Biochemist: The target is a response regulator from Xanthocytophaga, or possibly one domain of it: MSSENPFFILVAEDDPDDQDILQILLDTHFPQWHYHIVNNGQLLIDYLSNKTPQPFPVSLVLIDINMPVKDGIETLKSLRTMIEYKYLPVVAFSTSGNKWMEDTFMKAGGNAYLQKPDKLEQMVYVLSQLPELIKKTGNK

The starting antibody Fv, numbered sequentially along each chain, is: VH: EVQLEESGPELVKPGASVKISCKASGYTYTGRIMNWLRQKPGQGLEWIGWVATRYTSYNEKFKDKATLTADTSSSIVYMHLSSLTSDDNAVYFCTRRSRENHKVYWGEGTLLTVSS VL: DILMTQTPLSLPVSLGDQASISCRSSQSLQKGGINTYFEWYLQKPGQSPTLLIYKVSNRASGVPDRFSGSGSGTDFTLKISRVEAEDLGVYYCFQGWDLRRTFGAGTKLEVK

Co-folded model of the target and the binder:
């Protein structure tokens, strides 16, 4: 009846407050989505390289581009060298609206660049746009 | 283990302001949303609001009474209460939830007494 | 904000009795029937509250299996299969929906 796999977001976010906020908003507004949150880009790569713990294929990667251990652009570049993840949708999620950073992310093979909103009530709308990114990436 | 250390009891005059602090310590404490609650003598729990690094949220009842701020470098959060009256006599708690183990950590409470 | 209505407000029992406490929210606390940020807390005399049940039905660490939570949507129930003296105190329901918080008024569980 419905699609075979649920929408599954893998998130790299190092700020514990932003992790908690994302978790609560995803649980309350998108309860049928699956998600997994890791603290940095290296842990994101490790998660994707481990075949056993994933309950479903990851649908989309959401990356805080300014993570300190392995930044989001470096993580994206690593993913794009891996055959399995060459076409996996990768979306930046950033506090800054730096056009140069956005252009750099997109040129490195990113699929979208989303700015974290200043007001919490706007976060649900921003998150609600993510499934359309799979549709565009997978078809086109 | 996470511990929440609140500032000590406060005795103030009507109309005054007070700033209550809550310091988090422990290996797993950093960056969590901190809630503030109060409990008047013999009454139930009221949620005042929460504070995080980038965001705050307030119970509408307290939006003109309380201001919540955080100093992430010291792991201290603050609650400023203004225009105090005897209606504000209560114990004020800070609480923090752990995502990993589904525990809720509570401060010991700060007794606020507003006396004429 | 979401109103949480507890019934009863006072529940006198004999030790060994079953006890049941209800909580009703002014709006549904779930979307799609999955995660619900609904909890039960116990405040024993002279102590800070402690978490009993999270996400409707999951017992917190160290909570005896005589405590059970159930419910969905707007209606939630806490049951104690056999009340012991250590269970006496005030029980609060709580919602954390959409990062806003509300407690019920409390139910005082006390000996007849």
């Amino acid at each position: 009846m419905s699609s075979e796999n649920p929408f599954f977001i893998l998130v790299a976010e190092d700020d514990p407050d932003d992790q908690d906020i994302l978790q609560i908003l995803l649980d309350t507004h998108f309860p049928q989505w699956h998600y997994h949150i890791v603290n940095n880009g290296q842990l994101l790569i490790d998660y994707l390289s481990n075949k056993t713990p994933q309950p479903f294929p990851v649908s989309l990667v959401l990356i805080d581009i300014n993570m300190p251990v392995k930044d989001g652009i470096e993580t994206l570049k690593s993913l794009r060298t891996m055959i399995e993840y060459k076409y996996l949708p990768v979306v930046a999620f950033s506090t800054s609206g730096n056009k140069w950073m956005e252009d750099t992310f997109m040129k490195a093979g990113g699929n979208a660049y989303l700015q974290k909103p200043d007001k919490l009530e706007q976060m649900v709308y921003v998150l609600s746009q993510l499934p359309e990114l799979i549709k565009k990436t997978g078809n086109k | 283990e996470v511990q929440l250390e609140e500032s000590g009891p406060e005795l103030v005059k009507p109309g005054a302001s007070v700033k209550i602090s809550c310091k988090a310590s422990g290996y797993t404490y950093t960056g969590r949303i901190m809630n503030w609650l109060r409990q008047k003598p013999g009454q139930g729990l009221e949620w005042i609001g929460w504070v995080a690094t980038r965001y705050t949220s307030y119970n509408e009842k307290f939006k003109d009474k309380a201001t919540l701020t955080a100093d992430t470098s010291s792991s201290i959060v603050y609650m400023h209460l203004s225009s105090l009256t005897s209606d504000d006599n209560a114990v004020y708690f800070c609480t923090r939830r752990s995502r990993e183990n589904h525990k809720v950590y509570w401060g010991e409470g700060t007794l606020l007494t507003v006396s004429s | 904000d979401i109103l949480m209505t507890q019934t009863p407000l006072s529940l006198p029992v004999s030790l060994g009795d079953q006890a049941s406490i209800s909580c009703r929210s002014s709006q549904s606390l779930q979307k799609g029937g999955i995660n619900t940020y609904f909890e039960w807390y116990l405040q024993k005399p002279g102590q800070s509250p402690t978490l009993l049940i999270y996400k409707v039905s999951n017992r917190a660490s160290g909570v005896p299996d005589r405590f059970s939570g159930s419910g969905s949507g707007t209606d939630f129930t806490l049951k104690i299969s056999r009340v012991e003296a250590e269970d006496l105190g005030v029980y609060y329901c709580f919602q954390g929906w959409d990062l806003r918080r509300t407690f019920g008024a409390g139910t005082k569980l006390e000996v007849k």

Structural biologist: All structures and outcomes here are computed predictions, with no experimental check.

Biochemist: What happens with VH Y55Q and VL G32E together?

Structural biologist: The modelled interaction gets much weaker, so the starting design remains the incumbent. VH Y55, in CDR-H2, lies against target I21, L120 and M123 and hydrogen bonds to the P117 backbone, whereas VL G32 only grazes the target. The variant has no reliable pose. Taking an aromatic ring off that hydrophobic patch is the likelier cause, though neither edit is isolated.

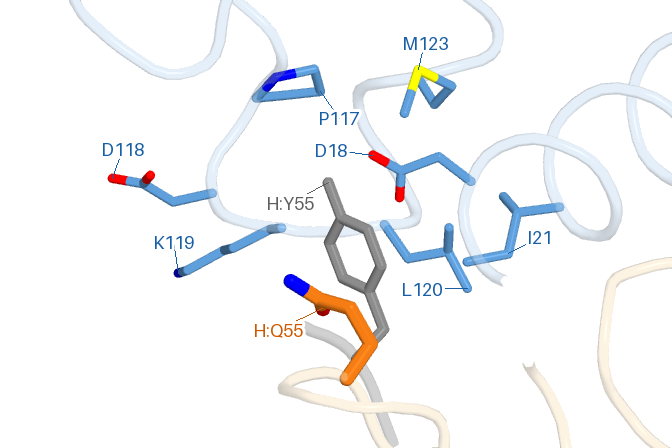
VH Y55Q near target I21, P117, L120 and M123, with the old side chain gray, the new one orange and target residues blue. Dashes in these pictures mark polar contacts in a single prediction; the text goes by what most predictions agree on, which may be fewer bonds.

Biochemist: How about VH I33M, A52P and R54Y with VL G32P?

Structural biologist: That weakens the modelled interaction and is dropped. In the incumbent, the VH I33 backbone hydrogen bonds to target D17, VH A52 rests against D17, and VH R54 meets target T95. The prolines might distort their loops, but the variant's placement is too uncertain to tell.

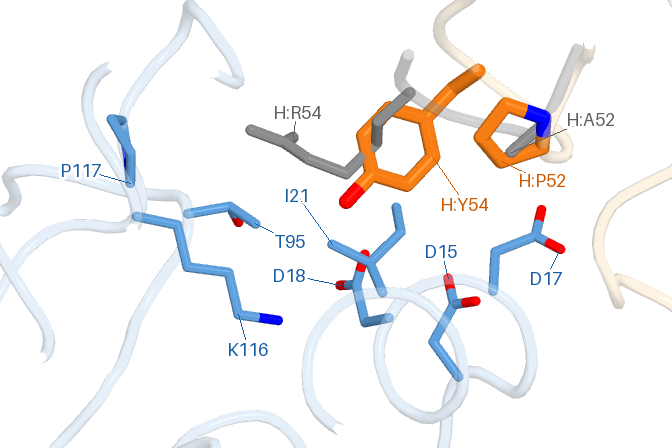
VH R54Y and A52P near target D17, D18, T95 and K116.

Biochemist: And VH R99G with VL Y37F?

Structural biologist: The modelled interaction is weaker, and the incumbent stays. VH R99 in CDR-H3 forms a salt bridge with target D20, and VL Y37 in CDR-L1 hydrogen bonds to target D27. Glycine lacks the charge and phenylalanine the hydroxyl, so either loss could matter. No dependable pose emerges.

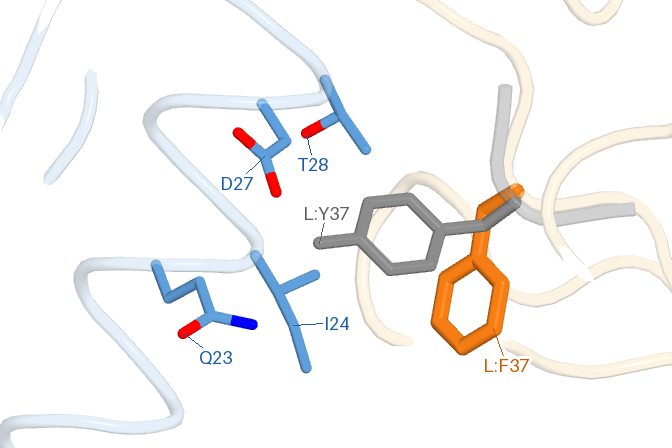
VL Y37F near target I24, D27 and T28.

Biochemist: What does VH R32F do alone?

Structural biologist: It strengthens the modelled interaction and becomes the incumbent. This CDR-H1 position gives up its salt bridge to target D20 but keeps its backbone hydrogen bond to D17. VH I33 now packs against D17, and VH R99 against D20. The ring makes no evident contact itself, so I infer that it helps its neighbors settle.

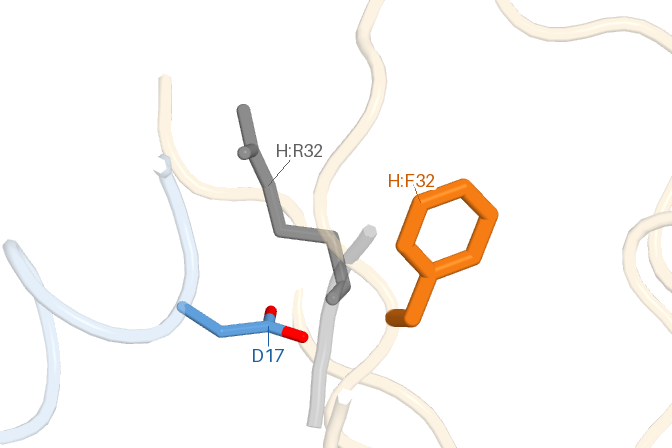
VH R32F beside target D17.

Biochemist: Suppose we combine VH F32R with VL D98T?

Structural biologist: We get a weaker modelled interaction and keep the incumbent. The pose moves, and VH R32 touches target D17 without the backbone hydrogen bond. VL D98, in CDR-L3, hydrogen bonds to target H29, whereas threonine finds no stable partner. Packing also disappears from VH A52, R54 and R99. Undoing the earlier gain plausibly contributes.

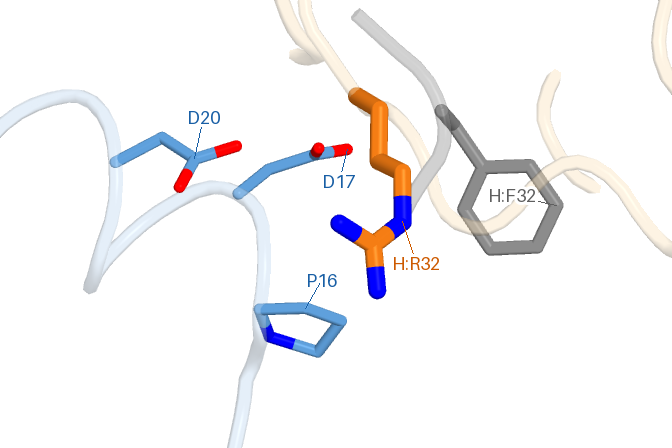
VH F32R near target P16, D17 and D20.

Biochemist: What about VH G31H?

Structural biologist: The modelled interaction is essentially unchanged, so the edit is not kept. Glycine only brushes target P16 and D17, while histidine packs against target D15 and hydrogen bonds to it. Meanwhile, target I21 trades contact with VH W50 for VH I33. An added hydrogen bond need not pay, perhaps because polar groups must shed water to form it.

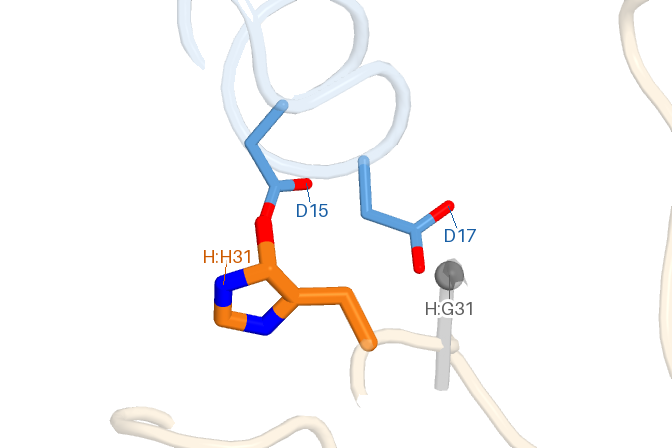
VH G31H near target D15 and D17.

Biochemist: How do VH T30L, S57D and R99I fare with VL G33P?

Structural biologist: The modelled interaction weakens sharply, with no trustworthy pose, and the incumbent stands. VH T30, VH S57 and VL G33 make little or no contact. VH R99, however, hydrogen bonds to target Q19 and the P16 backbone, besides pairing with D20. Isoleucine's side chain can do none of that, making it my main suspect.

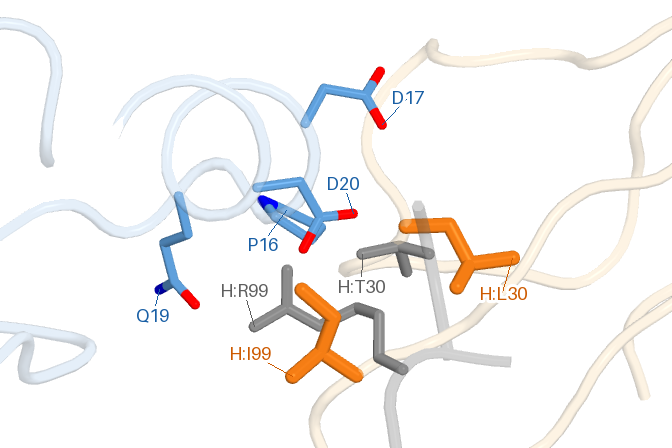
VH R99I and T30L near target P16, Q19 and D20.

Biochemist: And VL I34Q by itself?

Structural biologist: It leaves the modelled interaction about where it was, and is set aside. The incumbent's isoleucine has no consistent contact. Glutamine hydrogen bonds to target H34 and the Y35 backbone, and its own backbone bonds to target D27. VL N35 also gains a bond to target Y35. The contacts don't explain why this brings no benefit.

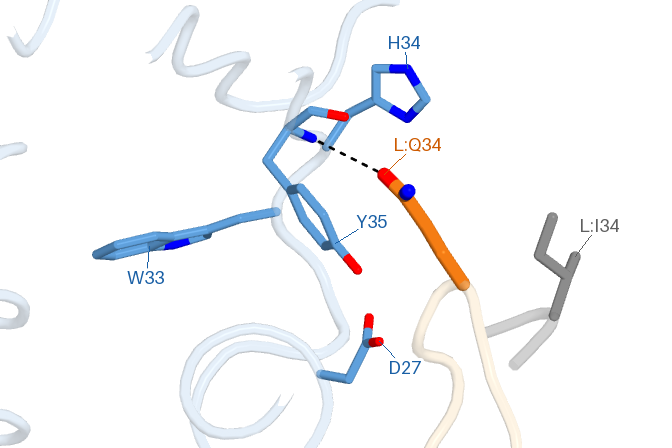
VL I34Q near target D27, H34 and Y35.

Biochemist: What comes of VH Y55I with VH R99N?

Structural biologist: A much weaker modelled interaction, so neither is retained. Isoleucine is hydrophobic but cannot supply tyrosine's broad ring or its hydrogen bond to target P117. Asparagine is polar but lacks arginine's reach and charge for target D20. With no credible pose and both positions changed, I cannot divide the blame.

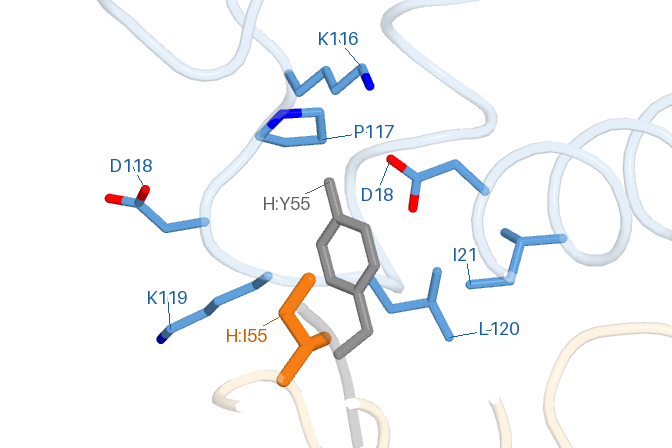
VH Y55I near target I21, P117, K119 and L120.

Biochemist: How does VH Y29S do with VH I33R?

Structural biologist: The modelled interaction becomes much stronger, and this is the new incumbent, still carrying VH F32. VH R33 keeps the backbone hydrogen bond to target D17 and replaces isoleucine's packing there with a salt bridge to D20. VH S29 just grazes target P16, where tyrosine had no lasting contact. A positive charge facing this acidic helix is an attractive explanation, although the serine may contribute.

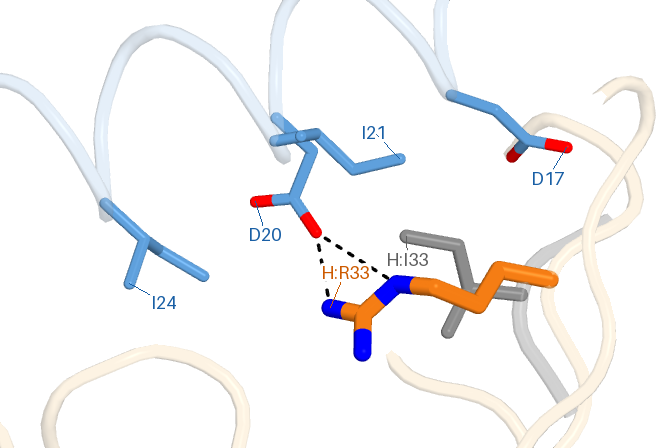
VH I33R near target D17, D20, I21 and I24.

Biochemist: What about VH F32K and R33M with VL D98T and R101P?

Structural biologist: There is no appreciable change in the modelled interaction, and the incumbent holds. Both VH positions keep their backbone bonds to target D17. VH M33 exchanges the D20 salt bridge for packing on target I21, and VH T53 loses its bonds to D17. VL T98 gives up target H29, while VL 101 has no steady contact either way. VL K31 gains a salt bridge to target D27, which may compensate. Arginine at VH 33 is apparently replaceable in this setting.

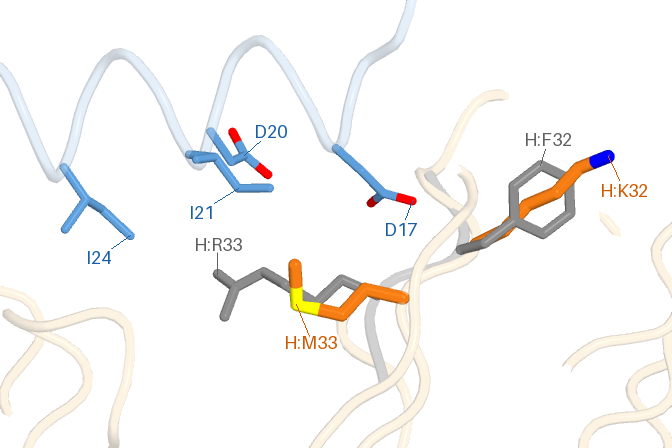
VH R33M and F32K near target D17, D20 and I21.

Biochemist: And VH F32W and Y55R with VL K31P and Y37K?

Structural biologist: This makes the modelled interaction far weaker, and none is adopted. VH Y55R puts a charge at the hydrophobic patch around target L120. VL Y37K removes a ring lying on target I24, D27 and T28. The other edits enlarge VH 32, beside target D17, and stiffen VL 31, beside target P31. Any could contribute, as the pose is unresolved.

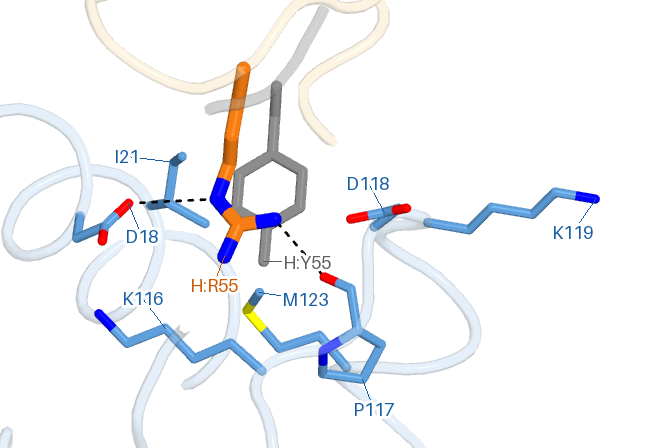
VH Y55R near target I21, P117, K119 and M123.

Biochemist: What happens with VH G31S and VL D98E?

Structural biologist: The modelled interaction gets weaker, so the incumbent is unchanged. Serine adds a hydrogen bond to target D17, while the longer glutamate loses aspartate's bond to target H29 and only skims T28. That loss is an incomplete explanation, since the previous variant also gives up H29 at no net cost.

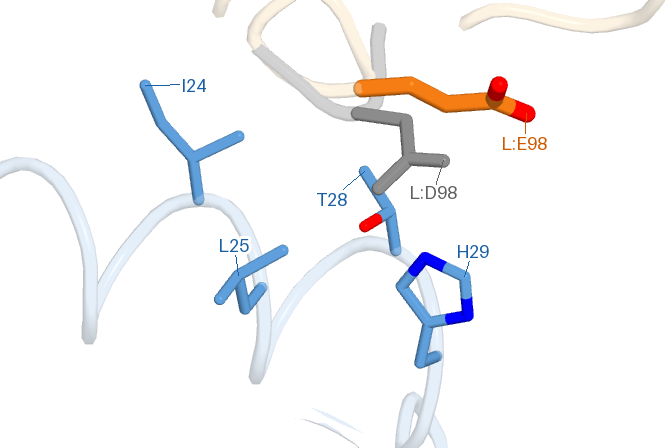
VL D98E near target T28 and H29.

Biochemist: How about VH T56E and S57L with VL Y37R and D98T?

Structural biologist: Together they give a stronger modelled interaction, and all are carried forward. VH L57 packs against target L120, which serine hardly reaches, while VH 56 stays marginal. VL R37 trades tyrosine's contacts with target D27 and T28 for a salt bridge to D20, still touching I24. VL K31 picks up a salt bridge to D27 and a hydrogen bond to the target W33 backbone. VL T98 lets go of target H29. Better hydrophobic coverage and charge pairing probably help, but no edit can be credited alone.

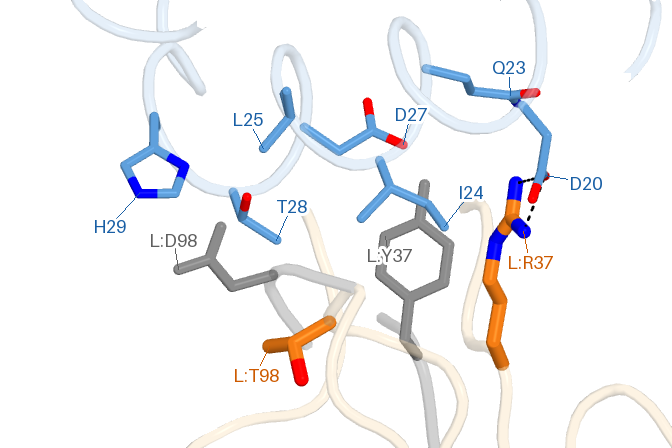
VL Y37R and D98T near target D20, I24, D27 and H29.

Biochemist: And VH E56V with VL N35L, R37F and L99W?

Structural biologist: The modelled interaction is far weaker, and the incumbent survives. VH E56 and VL N35 are peripheral, but phenylalanine at VL 37 cannot form the salt bridge to target D20. VL L99 nestles among target I21, I24, L25 and L120, where tryptophan may be too bulky. Without a reliable pose, these remain inferences.

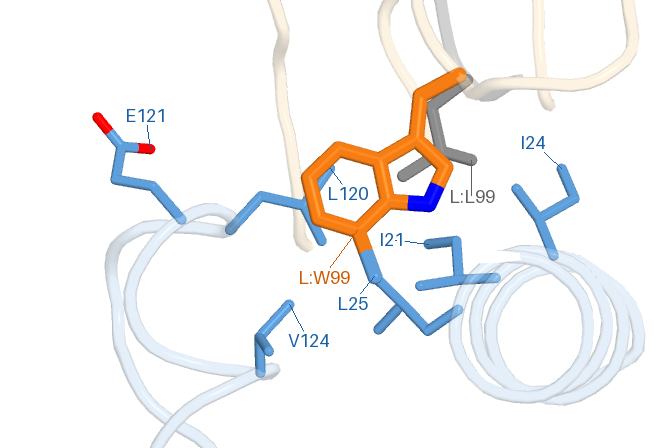
VL L99W near target I21, I24, L25 and L120.

Biochemist: Which design is best overall?

Structural biologist: The one carrying VH Y29S, R32F, I33R, T56E and S57L with VL Y37R and D98T. Its modelled interaction is much stronger than the starting design's, and its interface is predicted with confidence.

Its sequence is: VH: EVQLEESGPELVKPGASVKISCKASGYTSTGFRMNWLRQKPGQGLEWIGWVATRYELYNEKFKDKATLTADTSSSIVYMHLSSLTSDDNAVYFCTRRSRENHKVYWGEGTLLTVSS VL: DILMTQTPLSLPVSLGDQASISCRSSQSLQKGGINTRFEWYLQKPGQSPTLLIYKVSNRASGVPDRFSGSGSGTDFTLKISRVEAEDLGVYYCFQGWTLRRTFGAGTKLEVK

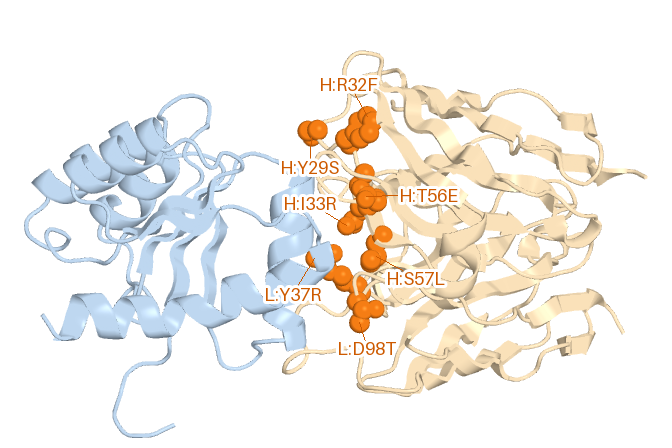
The whole final complex, with the target pale blue, the binder pale orange and side chains that differ from the start as orange spheres.

Biochemist: So what does this target want from a binder?

Structural biologist: The predictions favor positive charges on its acidic residues, alongside well-fitted hydrophobic groups. Arginines at VH 33, VH 99 and VL 37 converge on target D20, VH R54 pairs with D18, and VL K31 pairs with D27. Target D17 takes hydrogen bonds from VH T53 and the backbone of VH 32 and 33, with phenylalanine preferred over arginine at VH 32. The target's hydrophobic surface around I21, I24, L25, L120 and M123 suits aromatics at VH 50 and 55 and leucines at VH 57 and VL 99, with VL W97 covering target D27 and T28.

The predictions argue against replacing VH Y55 or R99, putting phenylalanine or lysine at VL 37, or enlarging VL L99, though all those edits come with others. Extra hydrogen bonds at the rim, from VH 31 or VL 34, bring no predicted gain.